The target is an oxoglutarate/iron-dependent oxygenase C-terminal degradation domain-containing protein from Entelegynae, possibly just one domain of it.

Target sequence: MDFLQVEKYEEICSVLNSDSVVWKQKGPPSRRRYEEIDNIEEVPSIVKECHALFSSEPFLVVLSNLTGLRLHPECADETVQMADINSTIRKWSPGSYTLLHDQSFLEYATLNAGLCFNCPEWEVEYGGYTSYVAKDEKEELLRVDPKPNSLALVYITEETANFIKYINCRAKESSSPCFQDIFSVYREKE

Starting nanobody, numbered sequentially rather than by an antibody scheme: QVQLVESGGGSVQAGGSLRLSCAASGRTSILAYMAWFRQAPGKERENVAVINLRRGSTYYAESVKGRFTISRDNAKNTVYLQMNSLKPEDTAVYYCAAARYVYYPPGSTDGYDYWGQGTQVTVSS

Predicted structure:
Amino acid sequence: MDFLQVEKYEEICSVLNSDSVVWKQKGPPSRRRYEEIDNIEEVPSIVKECHALFSSEPFLVVLSNLTGLRLHPECADETVQMADINSTIRKWSPGSYTLLHDQSFLEYATLNAGLCFNCPEWEVEYGGYTSYVAKDEKEELLRVDPKPNSLALVYITEETANFIKYINCRAKESSSPCFQDIFSVYREKE
Amino acid sequence: QVQLVESGGGSVQAGGSLRLSCAASGRTSILAYMAWFRQAPGKERENVAVINLRRGSTYYAESVKGRFTISRDNAKNTVYLQMNSLKPEDTAVYYCAAARYVYYPPGSTDGYDYWGQGTQVTVSS
């Protein structure tokens, strides 16, 4: 099921692939290699609005109702603060990755929401998927592939880490060798 | 690493009630969700109810909404299924299951790594 209206989704895809957006390289290579939007205030408004959606109060209420998590005061029947939210726009190219050691050593559970752009017919052998791993056993629990216009929601505990699998040169064989995502991490406040 | 043990199954007349328990032991801190599934003779295993162990949110199959309640006691690492207004079609082996993550929406067997042995529930006319 499509998350965004198709015309809006395709416009965002076009903007993210254009020179209207300036990307900043994230490193060091011993931990990660990918790009992020450096200054969200300088991107075209359609992208800025889409990014802002993921921290908006209405969306937090929807997420709270879907998951039962206490992300917004209206849904908790308690005096709780809005969730801590880290929402980034990222670009994944051949040679991009994050390593398992790059994940935060957090002592709390998170809800992860991912939305990918410019990933038509992305093949698993290219890499670029998010792998969720049990920390103690180094066991892969879940693999989430880039999928167009689909919101992936994953709830994990502090015993689970994740990384983005290295994107190899075979991705250059596709019509869209790079893809982007908006990745939002929500933590319930105490 | 995690063991699940169901109890509370048995026979009851239609309209009656039963309460199932599922005690979790071992490394229970890795668990995010627990669920009840059931499997009637000749049918596929189906989700009955799901509960988030951190915050208590719940999900129910349409066939049991309003009749069944899933709940938890985190101090005892135990999840319950209160089954009211039982019907003969509720007859099944009931399984407790647990998961280390949730990929929404919950309810597929694929996400559950740990399973109990099952407990029989029989509802007679």
């Amino acid at each position: 099921m499509d998350f965004l209206q198709v015309e809006k989704y395709e416009e965002i895809c076009s903007v993210l692939n254009s020179d209207s957006v300036v990307w900043k390289q994230k490193g060091p290579p011993s931990r990660r290699r990918y790009e992020e939007i450096d200054n969200i205030e300088e991107v075209p408004s359609i992208v800025k609005e889409c990014h802002a959606l993921f921290s908006s109060e209405p969306f937090l209420v929807v997420l709270s109702n879907l998951t039962g998590l206490r992300l917004h005061p209206e849904c908790a029947d308690e005096t709780v603060q809005m969730a801590d939210i880290n929402s980034t726009i990222r670009k994944w190219s051949p040679g991009s990755y994050t390593l398992l050691h790059d994940q935060s050593f957090l002592e709390y559970a998170t809800l992860n929401a991912g939305l990918c752009f410019n990933c038509p017919e992305w093949e698993v052998e290219y890499g670029g998927y998010t792998s969720y791993v049990a920390k103690d056993e180094k066991e892969e629990l879940l693999r989430v592939d880039p999928k167009p216009n689909s919101l992936a929601l994953v709830y994990i505990t502090e015993e689970t880490a994740n990384f983005i699998k290295y994107i190899n040169c075979r991705a250059k064989e596709s019509s869209s060798p790079c893809f982007q995502d908006i990745f939002s991490v929500y933590r319930e406040k105490e | 690493q995690v063991q699940l043990v169901e109890s509370g199954g048995g026979s009851v007349q239609a309209g009656g009630s039963l309460r199932l328990s599922c005690a979790a032991s071992g490394r229970t801190s890795i668990l995010a969700y627990m669920a009840w599934f059931r499997q009637a003779p000749g049918k596929e295993r189906e989700n009955v109810a799901v509960i988030n162990l951190r915050r208590g949110s719940t999900y129910y199959a349409e066939s049991v909404k309003g009749r069944f309640t899933i709940s938890r006691d985190n101090a005892k690492n135990t999840v319950y299924l209160q089954m009211n207004s039982l019907k003969p079609e509720d007859t099944a082996v009931y399984y407790c299951a647990a998961a280390r993550y949730v990929y929404y929406p919950p309810g597929s067997t694929d996400g559950y790594d740990y399973w109990g042995q099952g407990t029989q529930v029989t509802v007679s006319s």

Every structure and outcome here reflects how a predictive model sees the interface, and none comes from the bench.

The first mutant changes the nanobody's Arg55 to Asn in CDR2. The arginine forms a salt bridge with target Glu188 but also lies near the target's positive Arg70. The mutation is predicted to be beneficial, and this design becomes the incumbent. Asn55 hydrogen-bonds to both Glu188 and the Arg70 backbone. Between opposite charges, a neutral polar group probably works because it repels neither.

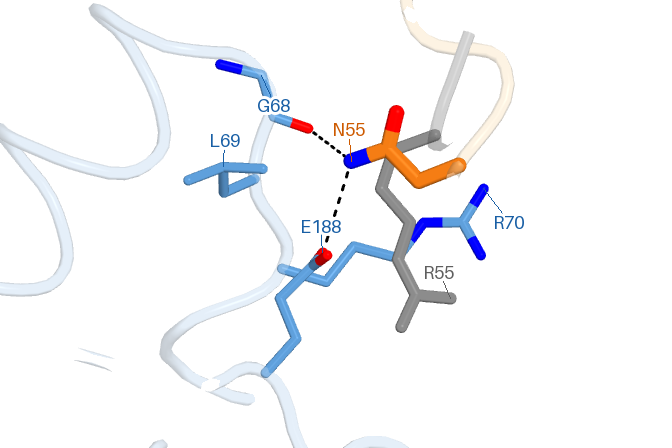
Arg55 to Asn near target Arg70 and Glu188, with the old side chain gray, the new one orange and target residues blue. The close-ups each come from a single predicted structure, whose polar contacts are dashed; the text follows the consensus of the predictions, so the two can differ.

Next come Val102 to Met, Tyr103 to Ile and Tyr104 to Asp in CDR3. Val102 and Tyr104 pair backbone to backbone with target Tyr155 and Leu153. Tyr103 rests on the target's Leu142, Ala152 and Val154, and Tyr104 on its Thr67, Leu111, Leu153 and Tyr155. The trio is expected to hurt badly, leaving no reliable placement for the nanobody. Removing two rings and putting a charge against hydrophobic strands could explain this, though no mutation is isolated.

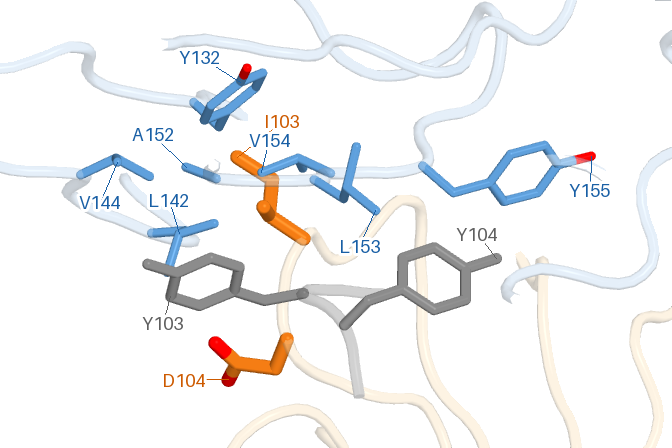
Tyr104 to Asp and Tyr103 to Ile, overlaid on the earlier pose, by target Leu142, Leu153, Val154 and Tyr155.

Asn55 to Gln lengthens the amide that bonds to target Arg70 and Glu188. It comes with Tyr101 to Lys, replacing a CDR3 ring that lies on target Leu141 and Leu142 and hydrogen-bonds to the Leu141 backbone. The prediction is strongly deleterious, and the complex becomes uncertain. Lysine may suit the leucines poorly, or glutamine may overreach.

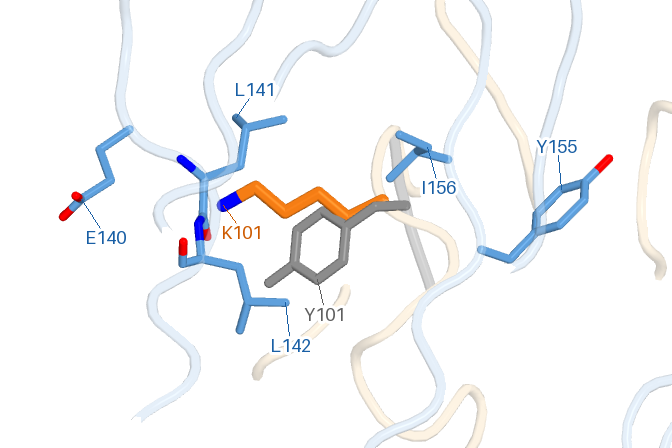
Tyr101 to Lys, overlaid on the earlier pose, near target Leu141, Leu142 and Ile156.

In CDR2, Arg54 lies along target Tyr155 and Thr157 and makes a salt bridge with Glu158. Changing Arg54 to Thr is expected to hurt a great deal. Threonine makes only a hydrogen bond to target Tyr155, which suggests that the lost reach and charge matter.

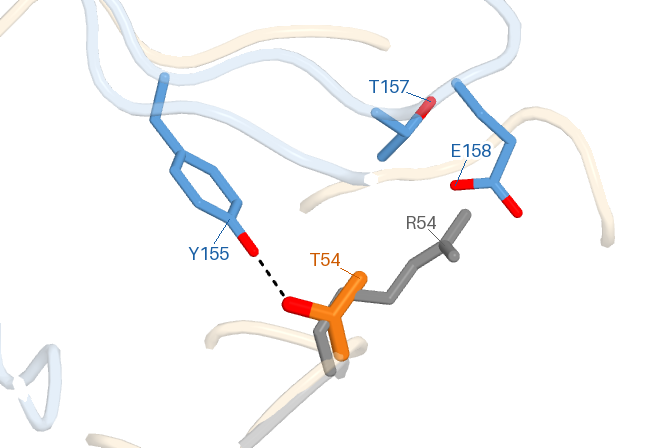
Arg54 to Thr beside target Tyr155, Thr157 and Glu158.

Arg27 to Lys alters a CDR1 residue salt-bridged to target Asp136, while Tyr104 to Ala removes the ring on target Leu111 and Leu153. Together they are predicted to be highly deleterious. No trustworthy arrangement emerges. Since lysine keeps the charge, the missing ring is the likelier cause.

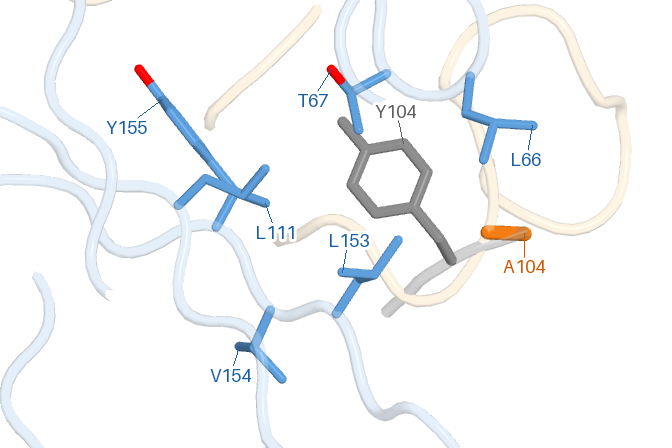
Tyr104 to Ala among target Thr67, Leu111, Leu153 and Tyr155.

Another mutant combines Leu31 to Asp and Ala32 to Gly in CDR1 with Ser57 to Tyr in CDR2. The original residues respectively graze target Thr157, touch Tyr155 and sit against Gly68. A large deleterious effect is predicted, and the model cannot settle on a binding mode. Crowding by tyrosine, loosening by glycine and the added charge are all possible causes.

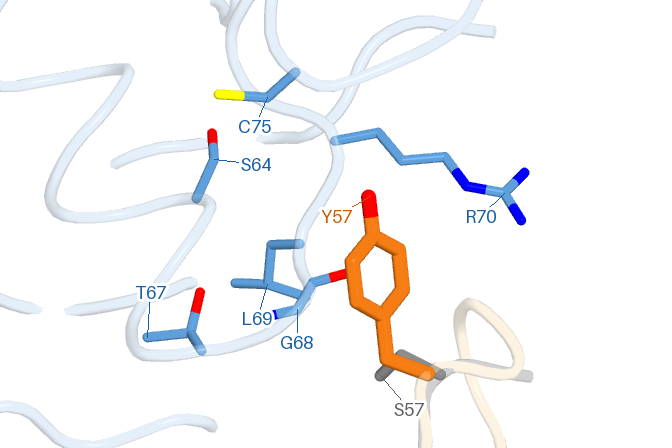
Ser57 to Tyr, overlaid on the earlier pose, near target Thr67, Gly68 and Leu69.

Tyr33 to Arg replaces a CDR1 ring resting on target Tyr155, and Tyr59 to Lys changes a CDR2 residue with no consistent target partner. This pair is expected to hurt severely. With the docking now unreliable, the cause is unclear, but losing the aromatic contact is a reasonable guess.

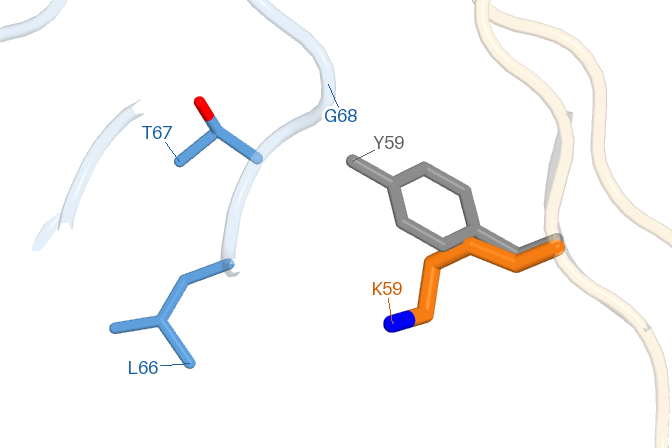
Tyr59 to Lys, overlaid on the earlier pose, near target Leu66, Thr67 and Gly68.

Arg100 in CDR3 forms salt bridges with target Glu137 and Glu139 and leans on Leu141. Mutating Arg100 to Leu is predicted to be very deleterious, and no convincing complex remains. Leucine could offer hydrophobic contact, but it cannot pair with the acidic loop.

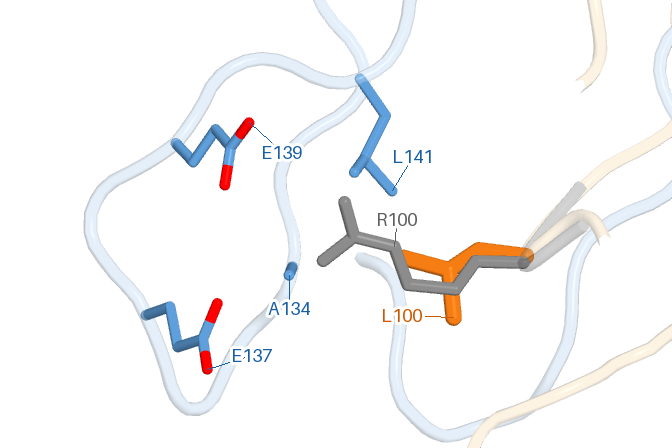
Arg100 to Leu by target Glu137, Glu139 and Leu141.

Tyr101 to Val shrinks the residue on target Leu141 and Leu142, and Pro106 to Ala changes a CDR3 position without lasting target contact. The combination is expected to help, so both mutations enter the incumbent. Val101 gives up the hydrogen bond but keeps both leucines and adds target Ile156, while Arg100 loses its bridge to target Glu137. A compact hydrophobe seems to fit here, although Ala106, still making no steady contact, may contribute through loop shape.

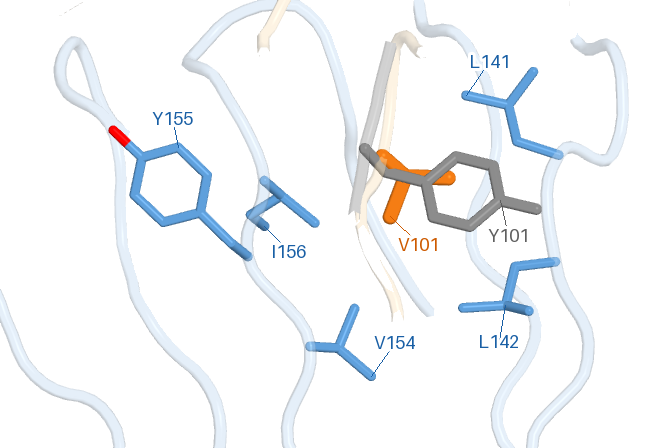
Tyr101 to Val against target Leu141, Leu142 and Ile156.

Arg100 to Glu reverses the charge of a residue that still engages target Glu139 and Leu141. The model expects this to hurt greatly and cannot place the nanobody with confidence. Repulsion from the acidic loop is plausible, but the leucine result suggests that losing arginine is enough.

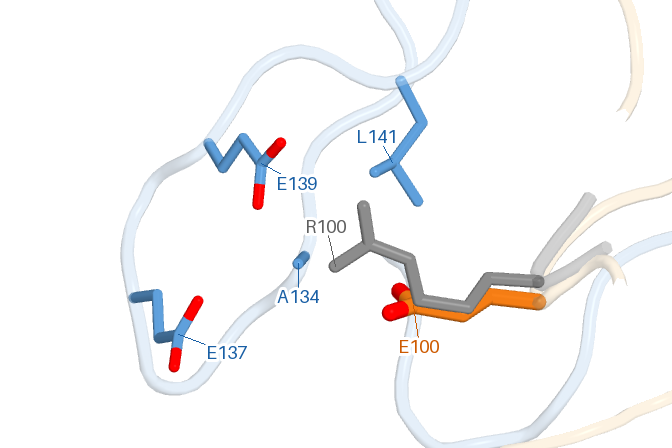
Arg100 to Glu, overlaid on the earlier pose, by target Glu137, Glu139 and Leu141.

Arg54 to Lys revisits the residue touching target Tyr155, Thr157 and Glu158. It is predicted to be beneficial and is carried forward. Lysine retains Thr157 and the Glu158 salt bridge, and trades Tyr155 for target Ala109. Elsewhere, Arg27 gains a bridge to target Glu159, and Ile30 meets target Ala134. Alongside the threonine result, this implies that a long positive side chain is wanted, with the slimmer one perhaps fitting better.

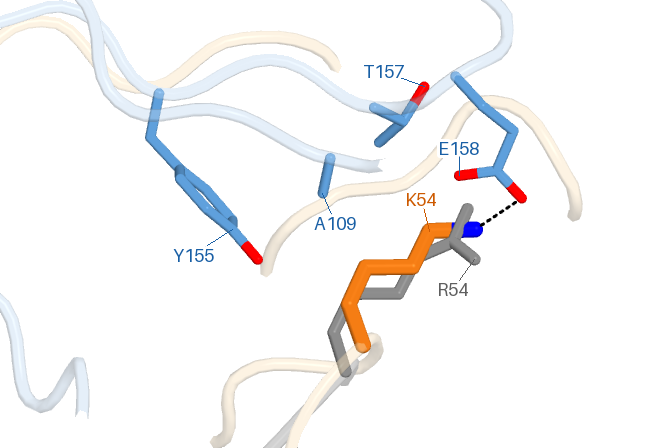
Arg54 to Lys among target Ala109, Tyr155, Thr157 and Glu158.

Tyr33 to Trp enlarges a ring that touches target Tyr155 and now hydrogen-bonds to the Thr67 backbone. Its companion, Arg100 to Lys, alters the partner of target Glu139 and Leu141. Jointly they are predicted to be strongly deleterious, yielding no dependable structure. Both keep their chemical class, so exact shape or hydrogen-bond geometry may matter at either site.

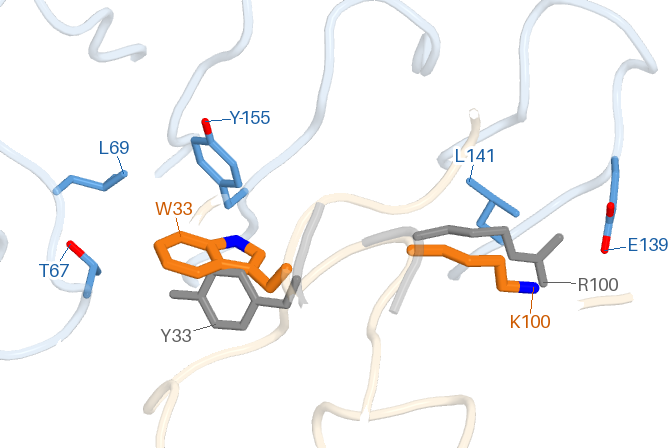
Arg100 to Lys and Tyr33 to Trp, with target Thr67, Glu139, Leu141 and Tyr155.

The next mutant carries Arg27 to Tyr, Asp113 to Ala and Tyr114 to Asp. Arg27 currently bridges to target Glu137 and Glu159 and bonds to the Lys135 backbone, while the two CDR3 residues have no regular target contact. The set is expected to help and becomes the incumbent. Tyr27 lies against both glutamates and hydrogen-bonds to Glu159. Ile30 gains target Leu141 and a backbone hydrogen bond to Thr157, and Val102 now packs against target Tyr155. CDR1 may be seated better, but indirect effects from positions 113 and 114 cannot be excluded.

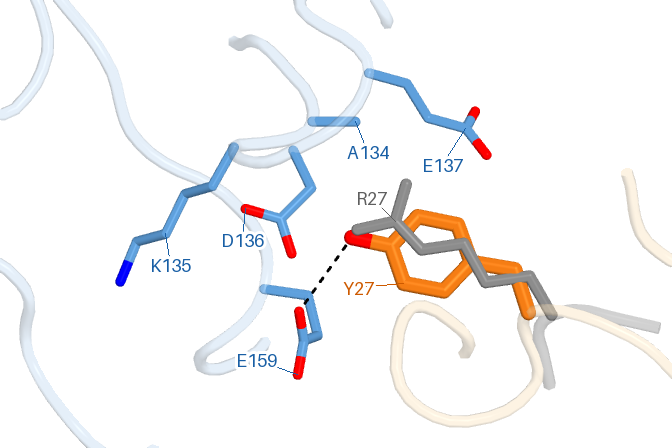
Arg27 to Tyr near target Lys135, Glu137 and Glu159.

Ile30 to Val trims a CDR1 residue touching target Ala134, Leu141, Thr157 and Glu159. It is paired with Tyr104 to His, at the ring spanning target Thr67, Leu111, Leu153 and Tyr155. The predicted effect is sharply deleterious. Val30 retains only Glu159, and His104 keeps its backbone pairing but loses Leu111 and Tyr155. The nanobody's Ser29, Asn52 and Arg100 also lose polar contacts. Both replacements probably underfill their sites.

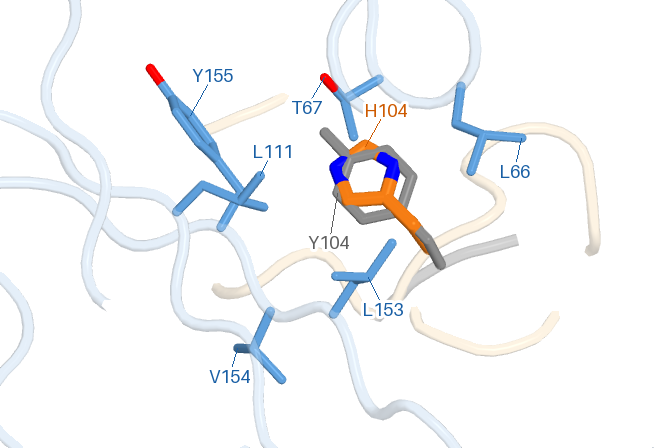
Tyr104 to His among target Thr67, Leu111, Leu153 and Tyr155.

Ile30 to Val appears again, now with Tyr104 to Lys and with Tyr27 to Thr, which removes the ring on target Glu137 and Glu159. These are expected to hurt considerably. Thr27 holds only Glu137, Val30 only Glu159, and Lys104 just brushes target Leu153. Tyr103 picks up target Val144, but packing is lost at all three mutated sites, which likely outweighs that gain.

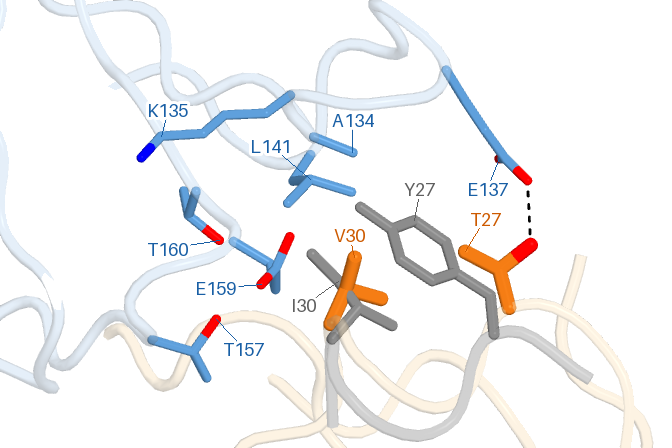
Ile30 to Val and Tyr27 to Thr near target Ala134, Glu137, Leu141 and Glu159.

Asn52 in CDR2 touches and hydrogen-bonds to target Tyr155. For Asn52 to Lys, the prediction is heavily deleterious. Lysine leaves Tyr155 and contacts target Gly68 instead, presumably because it is too long to reproduce the amide's bond.

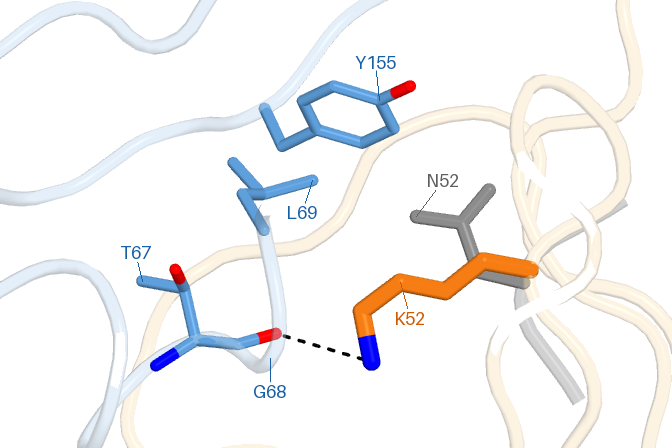
Asn52 to Lys near target Gly68 and Tyr155.

Asn55 to Glu puts an acid in place of the amide bonded to target Arg70 and Glu188. It is expected to hurt substantially. Both hydrogen bonds vanish, and Glu55 sits near the like-charged Glu188. Val101 gains target Tyr132, but Tyr27 and Ser29 lose contacts with target Glu159. As with arginine, a charge here apparently conflicts with one of its neighbors.

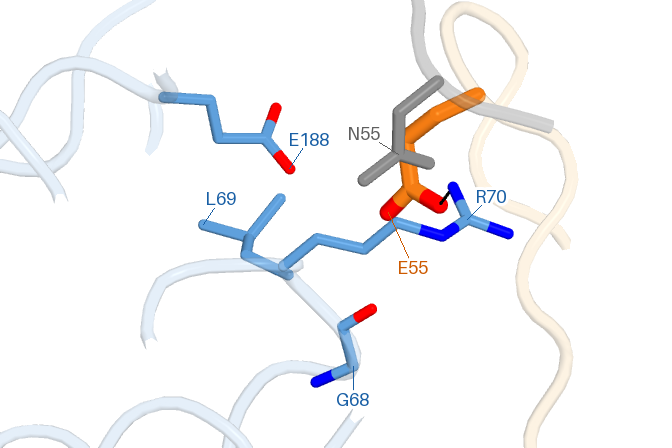
Asn55 to Glu beside target Arg70 and Glu188.

The best design overall carries Arg27 to Tyr, Arg54 to Lys, Arg55 to Asn, Tyr101 to Val, Pro106 to Ala, Asp113 to Ala and Tyr114 to Asp. It is predicted to be far better than the start, with a confidently modelled interface.

Final sequence: QVQLVESGGGSVQAGGSLRLSCAASGYTSILAYMAWFRQAPGKERENVAVINLKNGSTYYAESVKGRFTISRDNAKNTVYLQMNSLKPEDTAVYYCAAARVVYYPAGSTDGYADWGQGTQVTVSS

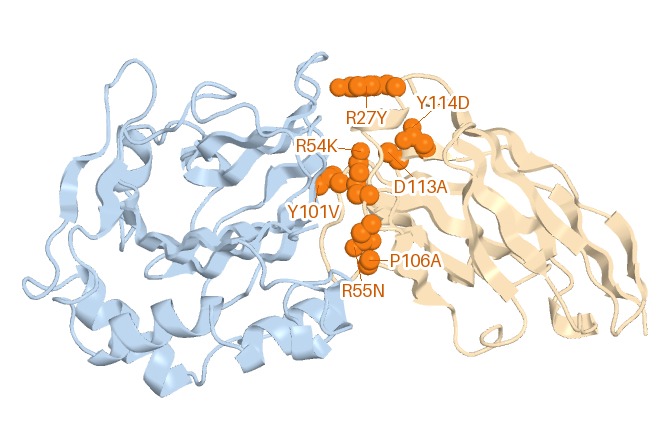
The final complex, with the target pale blue, the nanobody pale orange and side chains that differ from the start as orange spheres.

The predictions favor a nanobody whose CDR3 pairs its backbone with target Leu153 and Tyr155 and covers the surrounding hydrophobic surface with Val101, Val102, Tyr103 and Tyr104. Every mutant lacking Tyr104 fares much worse, although each carries other mutations too. Around target Tyr155, the favored binder residues are a small Ala32, an aromatic Tyr33 and a short polar Asn52, while Ile30 supplies hydrophobic bulk against target Ala134 and Leu141.

At the target's acidic loops, the predictions favor Arg100 for Glu139, Lys54 for Glu158 and, less certainly, Tyr27 across Glu137 and Glu159. Between target Arg70 and Glu188, they prefer the neutral Asn55. They argue against charge at binder position 55, losing the positive charge at 54 or 100, lysine at 52, and smaller or charged replacements for Tyr104.